# Fitting a helical minibinder to SixA

A leucine on a strand of SixA, a phosphohistidine phosphatase from Pseudomonadota, sat at the heart of this binding site. Around it, greasy side chains lay beside backbone groups available for hydrogen bonding. The starting binder, 73 residues long, laid two helices across that surface. Every structure and binding effect described here was computed, not measured.

Target sequence: MQLVLVQHGQAVPKDQDPSRPLTDTGRRDADALASFLGRAEAVPPTVWHSGKPRARQTAETLSVGNAAAARDGLGPSDDVEPVAAELAERQSDLMIVGHQPFLGRLASRLLTGDPAGMTVAFEPGSAVGLDRTDEGWALAWMVRPGLFTRG

Starting binder: SKKRKESLSKLIERALRQYKEQKSKFKKFVDEVADKGGEEAEEEVEIAMRVFEDFEKQVMAQIDYLRKKLKEQ

The predicted pose of the binder on its target:
Amino acid sequence: MQLVLVQHGQAVPKDQDPSRPLTDTGRRDADALASFLGRAEAVPPTVWHSGKPRARQTAETLSVGNAAAARDGLGPSDDVEPVAAELAERQSDLMIVGHQPFLGRLASRLLTGDPAGMTVAFEPGSAVGLDRTDEGWALAWMVRPGLFTRG
Amino acid sequence: SKKRKESLSKLIERALRQYKEQKSKFKKFVDEVADKGGEEAEEEVEIAMRVFEDFEKQVMAQIDYLRKKLKEQ
């Protein structure tokens, strides 16, 4: 079972727009990630997001057709355990588009058994690939927006 | 604590196995792209190297953490 965790692209500051949609940079980074994952055939057919505009916009850019769906329990400060328990039983591949600190805590929980066990590197527009087998979860790959530009 | 030690050991083994698999895929990709030659091939290799380096750093941090926790058991 493949899991792809995506932090939403750069979003407008709350003081500028309370709904915090993607910035132009955030949209360009999401487009670049979509192209990269598409070429790698690494986009799961099911995509969940938190329902926040920035996460929804990122998920819609990454998903094919209308595969993106909002799910409760994926907010920035939500408890990761309910999702981790659901993922332990899931058989089909999944992408989750969400936020920090939730995504880092979820990744640490899967990789170490402790949501506070280690820091997993995320930034806006980055993605982390995880694989679950009968032997447990392992980190498979990770990408960040800076990888798509020479610099 | 025996159950916790066993769980931590399994996570370490799982991480090492995935790391070896990804490293093998990375080396194969680099070899195949290098055979193409040219500026585009050089860019693809550089991106792949940076992707693998970030992945390797993260896996090594995970393994170090798990080994530390195993010793504390």
């Amino acid at each position: 079972m493949q899991l792809v965790l995506v932090q939403h692209g750069q979003a407008v500051p709350k003081d500028q727009d309370p709904s915090r949609p993607l910035t132009d940079t955030g949209r360009r980074d999401a487009d670049a990630l979509a192209s990269f994952l598409g070429r790698a055939e690494a986009v799961p057919p099911t995509v969940w997001h938190s329902g926040k505009p920035r996460a929804r916009q990122t998920a819609e850019t990454l998903s094919v057709g209308n595969a993106a769906a909002a799910r409760d329990g994926l907010g920035p400060s939500d408890d990761v355990e309910p999702v981790a328990a659901e993922l332990a039983e899931r058989q089909s591949d999944l992408m989750i588009v969400g936020h920090q600190p939730f995504l880092g805590r979820l990744a640490s929980r899967l990789l170490t058994g402790d949501p506070a066990g280690m820091t997993v590197a995320f930034e806006p527009g980055s993605a982390v690939g995880l694989d679950r087998t009968d032997e447990g979860w392992a980190l498979a790959w990770m990408v960040r927006p800076g990888l798509f530009t020479r610099g | 604590s025996k159950k916790r030690k066993e769980s931590l050991s399994k996570l370490i083994e799982r991480a090492l196995r995935q790391y070896k698999e990804q490293k093998s895929k990375f080396k194969k990709f680099v070899d195949e792209v290098a055979d193409k030659g040219g500026e585009e091939a050089e860019e693809e290799v550089e991106i792949a190297m940076r992707v693998f380096e970030d992945f390797e750093k993260q896996v090594m941090a995970q393994i170090d953490y798990l080994r530390k926790k195993l010793k504390e058991q």

Each trial made one or more replacements in the parent sequence, the best binder design up to that point.

## 1. Arg67 to Gln

The Arg67 to Gln variant was predicted to bind about as strongly as the parent sequence. Neither side chain, on helix 2, kept steady contact with the target. Hydrogen bonds to target Asp131 disappeared elsewhere at no evident cost, and the parent sequence stayed.

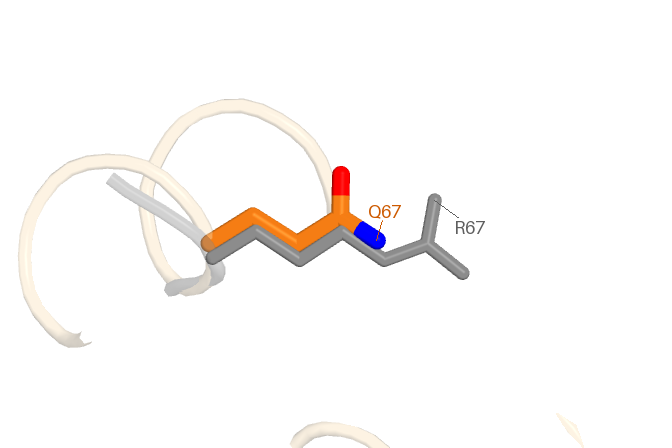
Arg67 to Gln, with the old side chain gray and the new one orange; target residues, blue in close-ups, are too distant to appear. Each close-up shows one of several predicted models, with close polar atoms joined by dashes; the text goes by what most predictions agree on, which may be fewer bonds.

## 2. Arg14 to Leu

When Arg14 to Leu was introduced on helix 1, the modelled complex was tighter. Arginine had hydrogen-bonded to target Thr133 and the backbone of Asp131 and Gly136. Leucine gave up those bonds but kept the packing against target Glu135, Gly136 and Ala138, extending it to Thr133 and Trp137. Burying a nonpolar side chain here probably cost less than stripping water from a charged one. Leu14 was carried forward.

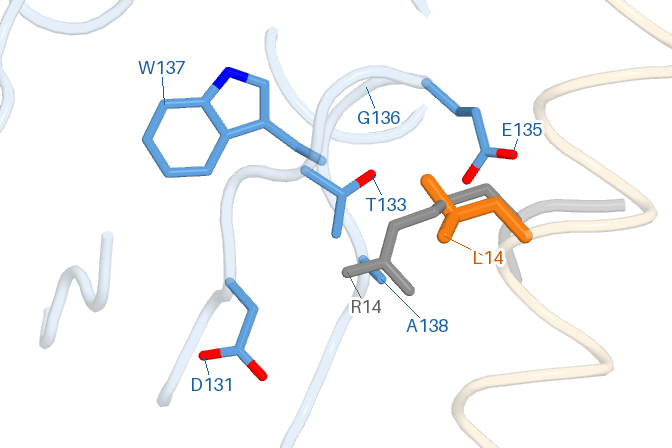
Arg14 to Leu beside target Asp131, Thr133 and Glu135 through Ala138.

## 3. Glu43 to Asp, Asp54 to Pro, Gln58 to Arg

Checked in silico, these helix 2 replacements looked like a major downgrade. Glu43 and Asp54 had formed salt bridges with target Arg150 and Arg144, while Gln58 had hydrogen-bonded to the target backbone at Thr119 and Ala121. The variant could not be placed reliably, so its contacts were unknown. Proline may have strained the helix, and arginine may have crowded the target loop.

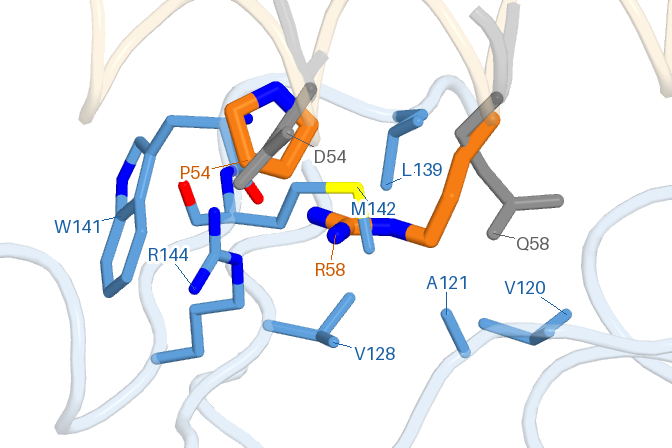
Gln58 to Arg and Asp54 to Pro, overlaid on the parent's pose near target Val120, Ala121, Met142 and Arg144.

## 4. Arg17 to His, Glu43 to Gln, Ala61 to Gly

What these replacements did to predicted binding was weaken it. His17 lost the salt bridge to target Glu135, Gln43 only grazed target Arg150, and Gly61 gave up a faint contact with target Met118. Either the lost charge pairs or glycine's tendency to loosen helices could have been responsible.

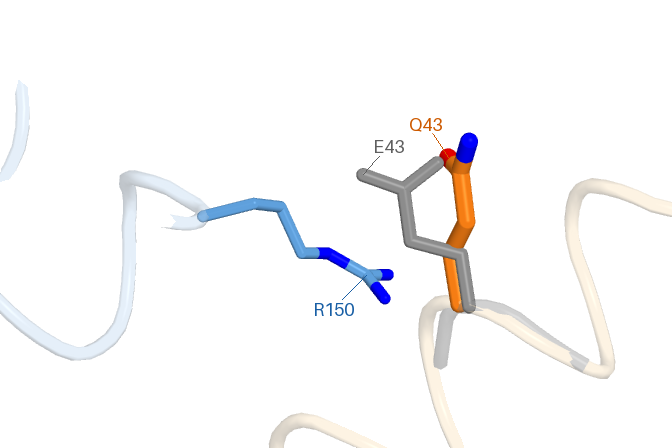
Glu43 to Gln beside target Arg150.

## 5. Gln22 to Ile, Arg50 to Leu, Gln58 to Phe

This variant was predicted to bind far less strongly than the parent sequence. Gln22 had rested against target Ala140 and Arg50 against target Leu147, but no dependable arrangement emerged for their successors. Phenylalanine's ring cannot reproduce the hydrogen bonds of binder Gln58, making it a plausible, unproven culprit.

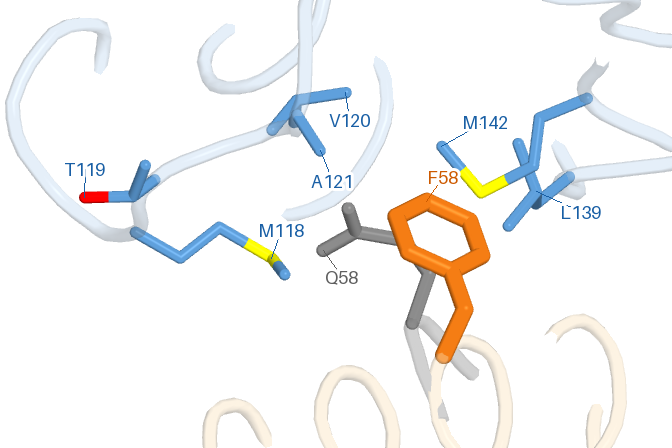
Gln58 to Phe, overlaid on the parent's pose near target Met118 through Ala121, Leu139 and Met142.

## 6. Phe55 to Val

With Phe55 to Val on helix 2, the computed complex was much weaker. The ring had covered target Leu139, Ala140 and Trp141, whereas valine met Trp141 and Met142. Binder Leu11 and Leu14 also lost touch with target Thr112 and Thr133, respectively. Valine was probably too small to cover the middle of the site.

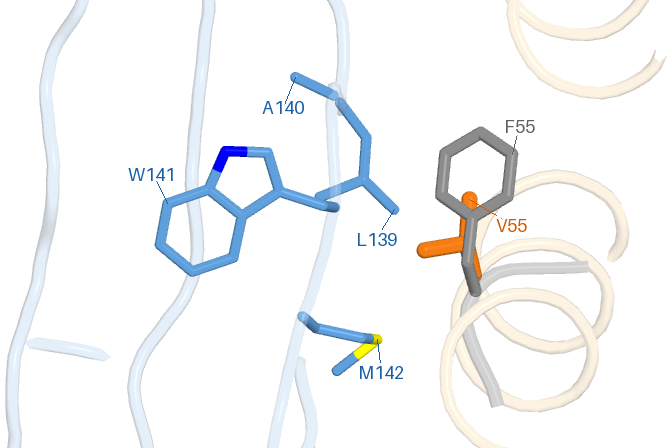
Phe55 to Val against target Leu139 through Met142.

## 7. Glu43 to Asp, Gln58 to Leu, Gln62 to Arg

In silico, this combination looked like a steep step down. The shorter Asp43 lost the bridge to target Arg150. Leu58 preserved the packing against target Val120, Leu139 and Met142, but not the hydrogen bonds to Thr119 and Ala121. Arg62 kept glutamine's contacts and added a bond to the backbone of target Trp137, while helix 1 lost some packing. The result hinted that packing alone was insufficient at binder position 58.

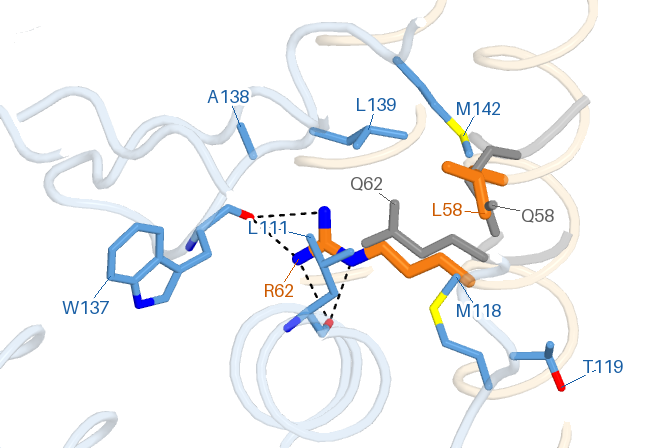
Gln58 to Leu and Gln62 to Arg among target Leu111, Met118, Thr119, Trp137, Leu139 and Met142.

## 8. Leu14 to Asn, Gln18 to Val, Gln22 to Leu

The predicted effect of these helix 1 replacements was to weaken binding sharply. The old side chains had lined the target from Asp131 to Ala140, and the variant found no convincing position on SixA. Polar asparagine may have undone the nonpolar packing of binder Leu14, though its effect was not isolated.

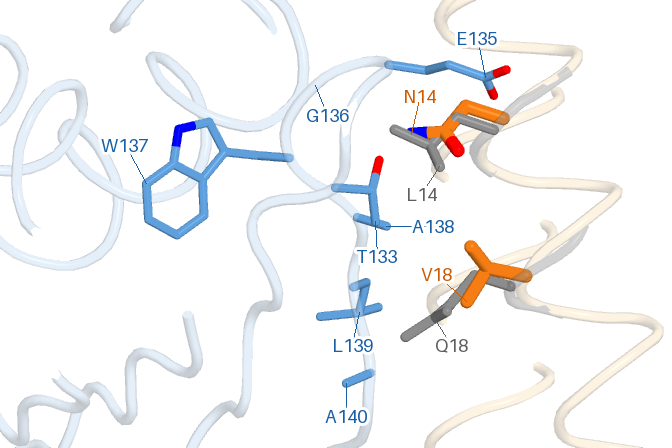
Leu14 to Asn and Gln18 to Val beside target Thr133 and Glu135 through Ala140.

## 9. Glu44 to Ala, Phe55 to Trp, Leu70 to Ile

This variant was computed to bind less strongly than the parent sequence. Binder positions 44 and 70 had no lasting target contact before or after. Trp55 stayed against target Leu139 and Trp141 and added hydrogen bonds to the backbone of Leu139 and Ala140. However, helix 1 lost packing against target Thr112, Thr133 and Trp137, suggesting that the larger ring shifted how the binder sat.

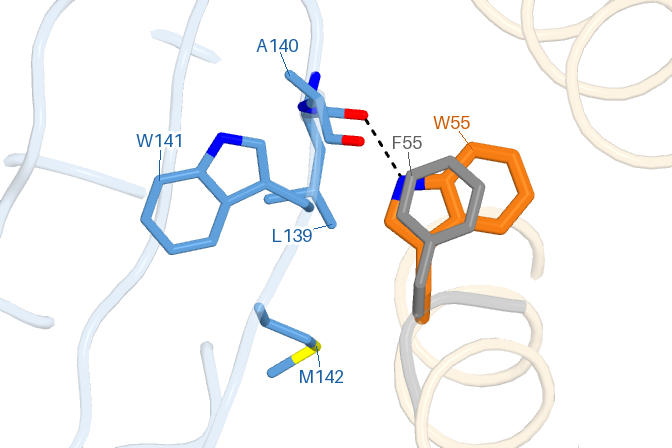
Phe55 to Trp against target Leu139 through Met142.

## 10. Leu14 to Phe, Glu43 to Ala, Phe55 to Arg

When these replacements were introduced, the predicted complex was far weaker. Its geometry was too uncertain to read. Alanine could not keep the salt bridge to target Arg150, Phe14 added bulk where leucine had fitted, and Arg55 brought charge to the position facing target Leu139. Any of these could have hurt.

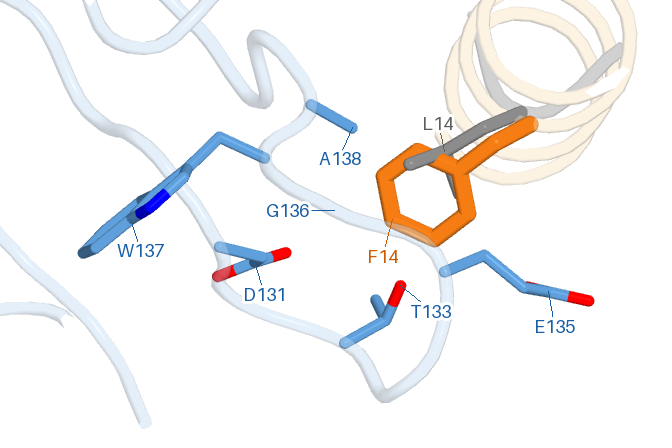
Leu14 to Phe, overlaid on the parent's pose near target Asp131, Thr133 and Glu135 through Ala138.

## 11. Leu11 to Arg, Gln18 to Ser, Val51 to Ser

Checked computationally, this set looked like an upgrade. Arg11 kept leucine's contact with target Thr112 and hydrogen-bonded to the backbone of Leu110 and Leu111, despite the like charge of target Arg109 nearby. Ser18 traded contacts with target Asp131, Ala138 and Ala140 for a bond to the Leu139 backbone. On helix 2, Ser51 exchanged packing against target Val143 and Leu147 for a bond to the Met142 backbone.

Each new side chain thus engaged the target's main chain, a likely source of the shared gain. All were carried forward.

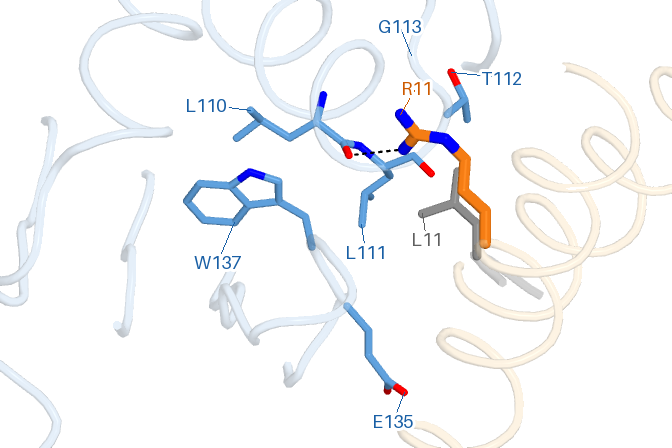
Leu11 to Arg beside target Leu110 through Gly113, Glu135 and Trp137.

## 12. Leu14 to Ile, Arg50 to Gly, Val59 to Ile

What these replacements did to modelled binding was strengthen it. Ile14 kept leucine's contacts except target Trp137, and Ile59 offered target Leu139 a larger nonpolar partner. Gly50 lost a hydrogen bond to the backbone of target Gly146 and most contact with Leu147, but also removed a positive charge near target Arg144.

Less repulsion or snugger packing may have helped, though the contacts, mostly losses, did not settle the cause. This variant became the parent sequence.

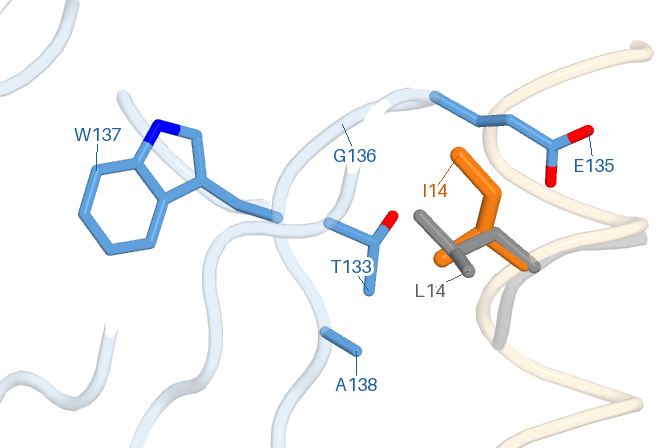
Leu14 to Ile beside target Thr133 and Glu135 through Ala138.

## 13. Ser51 to Val, Phe55 to Leu, Leu66 to Gln

This variant was expected to bind far less strongly than the parent sequence, and it had no trustworthy placement. Valine could not keep serine's bond to target Met142, although earlier designs had accommodated Val51. Losing the ring over target Leu139, or the leucine against target Thr112, may have mattered more.

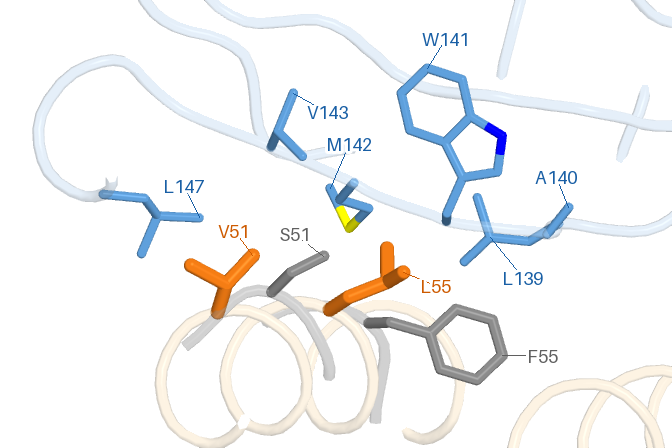
Phe55 to Leu and Ser51 to Val, overlaid on the parent's pose near target Leu139 through Val143 and Leu147.

## 14. Arg11 to Lys, Gln22 to Val, Asp54 to Asn

With these replacements, the modelled complex was much weaker, and its arrangement was unresolved. Arg11 had bonded to the backbone of target Leu110, Gln22 had touched target Ala140, and Asp54 had paired with target Arg144. Lysine lacks arginine's broad hydrogen-bonding head and asparagine lacks aspartate's charge, so even these similar residues may have been poor substitutes.

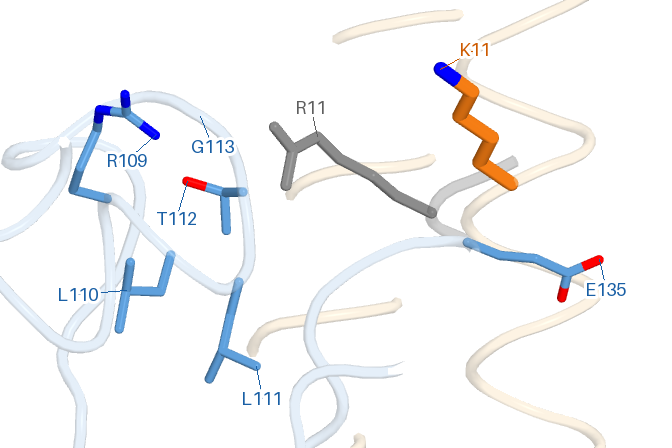
Arg11 to Lys, overlaid on the parent's pose near target Arg109 through Gly113 and Glu135.

## 15. Gln22 to Glu, Lys36 to Leu, Ser51 to Met

In silico, this combination looked like a wash. Glu22 still touched target Ala140, and binder position 36 remained out of steady contact. Met51 swapped serine's hydrogen bond for packing against target Phe36, Trp141, Val143 and Leu147. Binder Glu44 gained a salt bridge to target Arg39, while binder Ile47 lost target Leu147 and Phe148. Gains and losses apparently cancelled, and the parent sequence stayed.

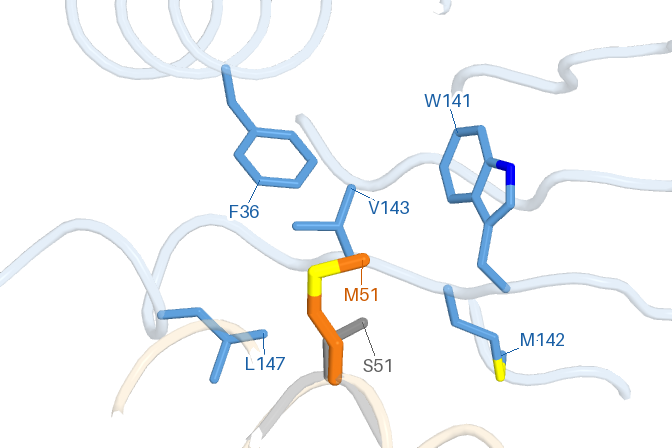
Ser51 to Met among target Phe36, Trp141, Met142, Val143 and Leu147.

## 16. Asp54 to Pro

The computed effect of Asp54 to Pro was to weaken binding. Proline touched target Arg144 but could not form aspartate's salt bridge. Binder Phe55 regained target Trp141, but binder Ile47 came away from target Phe36 and Phe148, perhaps because proline distorted helix 2.

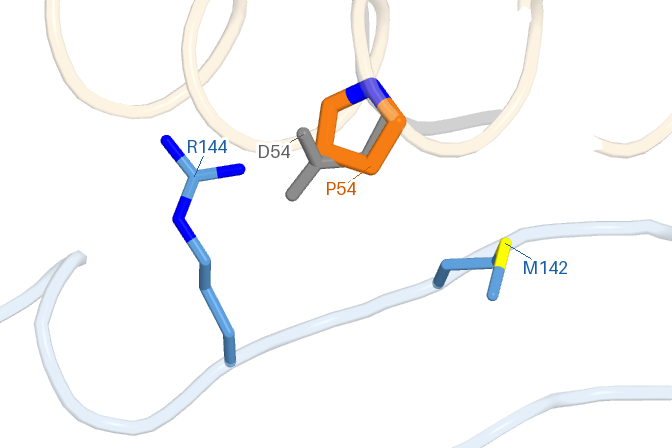
Asp54 to Pro beside target Met142 and Arg144.

## What SixA wants from a binder

The best design came from trial 12, with a confidently modelled interface and far better predicted binding than the start. It carried Arg11, Ile14, Ser18, Gly50, Ser51 and Ile59.

Final binder: SKKRKESLSKRIEIALRSYKEQKSKFKKFVDEVADKGGEEAEEEVEIAMGSFEDFEKQIMAQIDYLRKKLKEQ

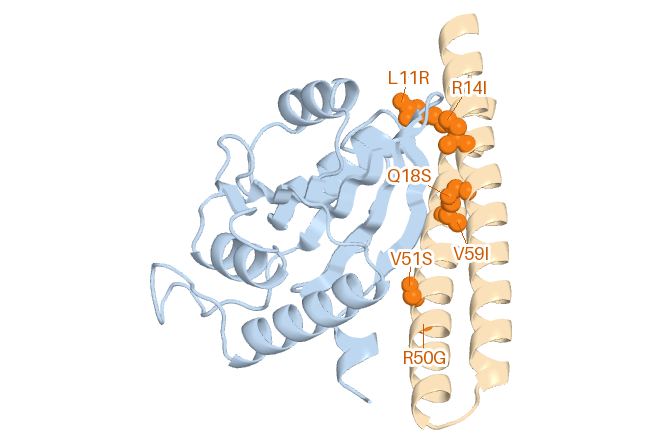
The final complex, with the target pale blue, the binder pale orange and side chains differing from the start as orange spheres.

The predictions favored nonpolar cover for the target's strand: binder Phe55 and Ile59 over target Leu139, and leucine or isoleucine at binder position 14. Around that core, they favored hydrogen bonds to the target backbone from binder Arg11, Ser18, Ser51, Gln58 and Gln62, although a variant with Met51 did about as well. At the rim, binder Asp54 paired with target Arg144, and binder Lys10 and Arg17 with target Glu135.

The clearest things to avoid in the binder, each tested alone, were valine at 55 and proline at 54. More broadly, every variant that replaced Phe55, Gln58 or Asp54 was predicted to bind less well, though most carried other replacements too.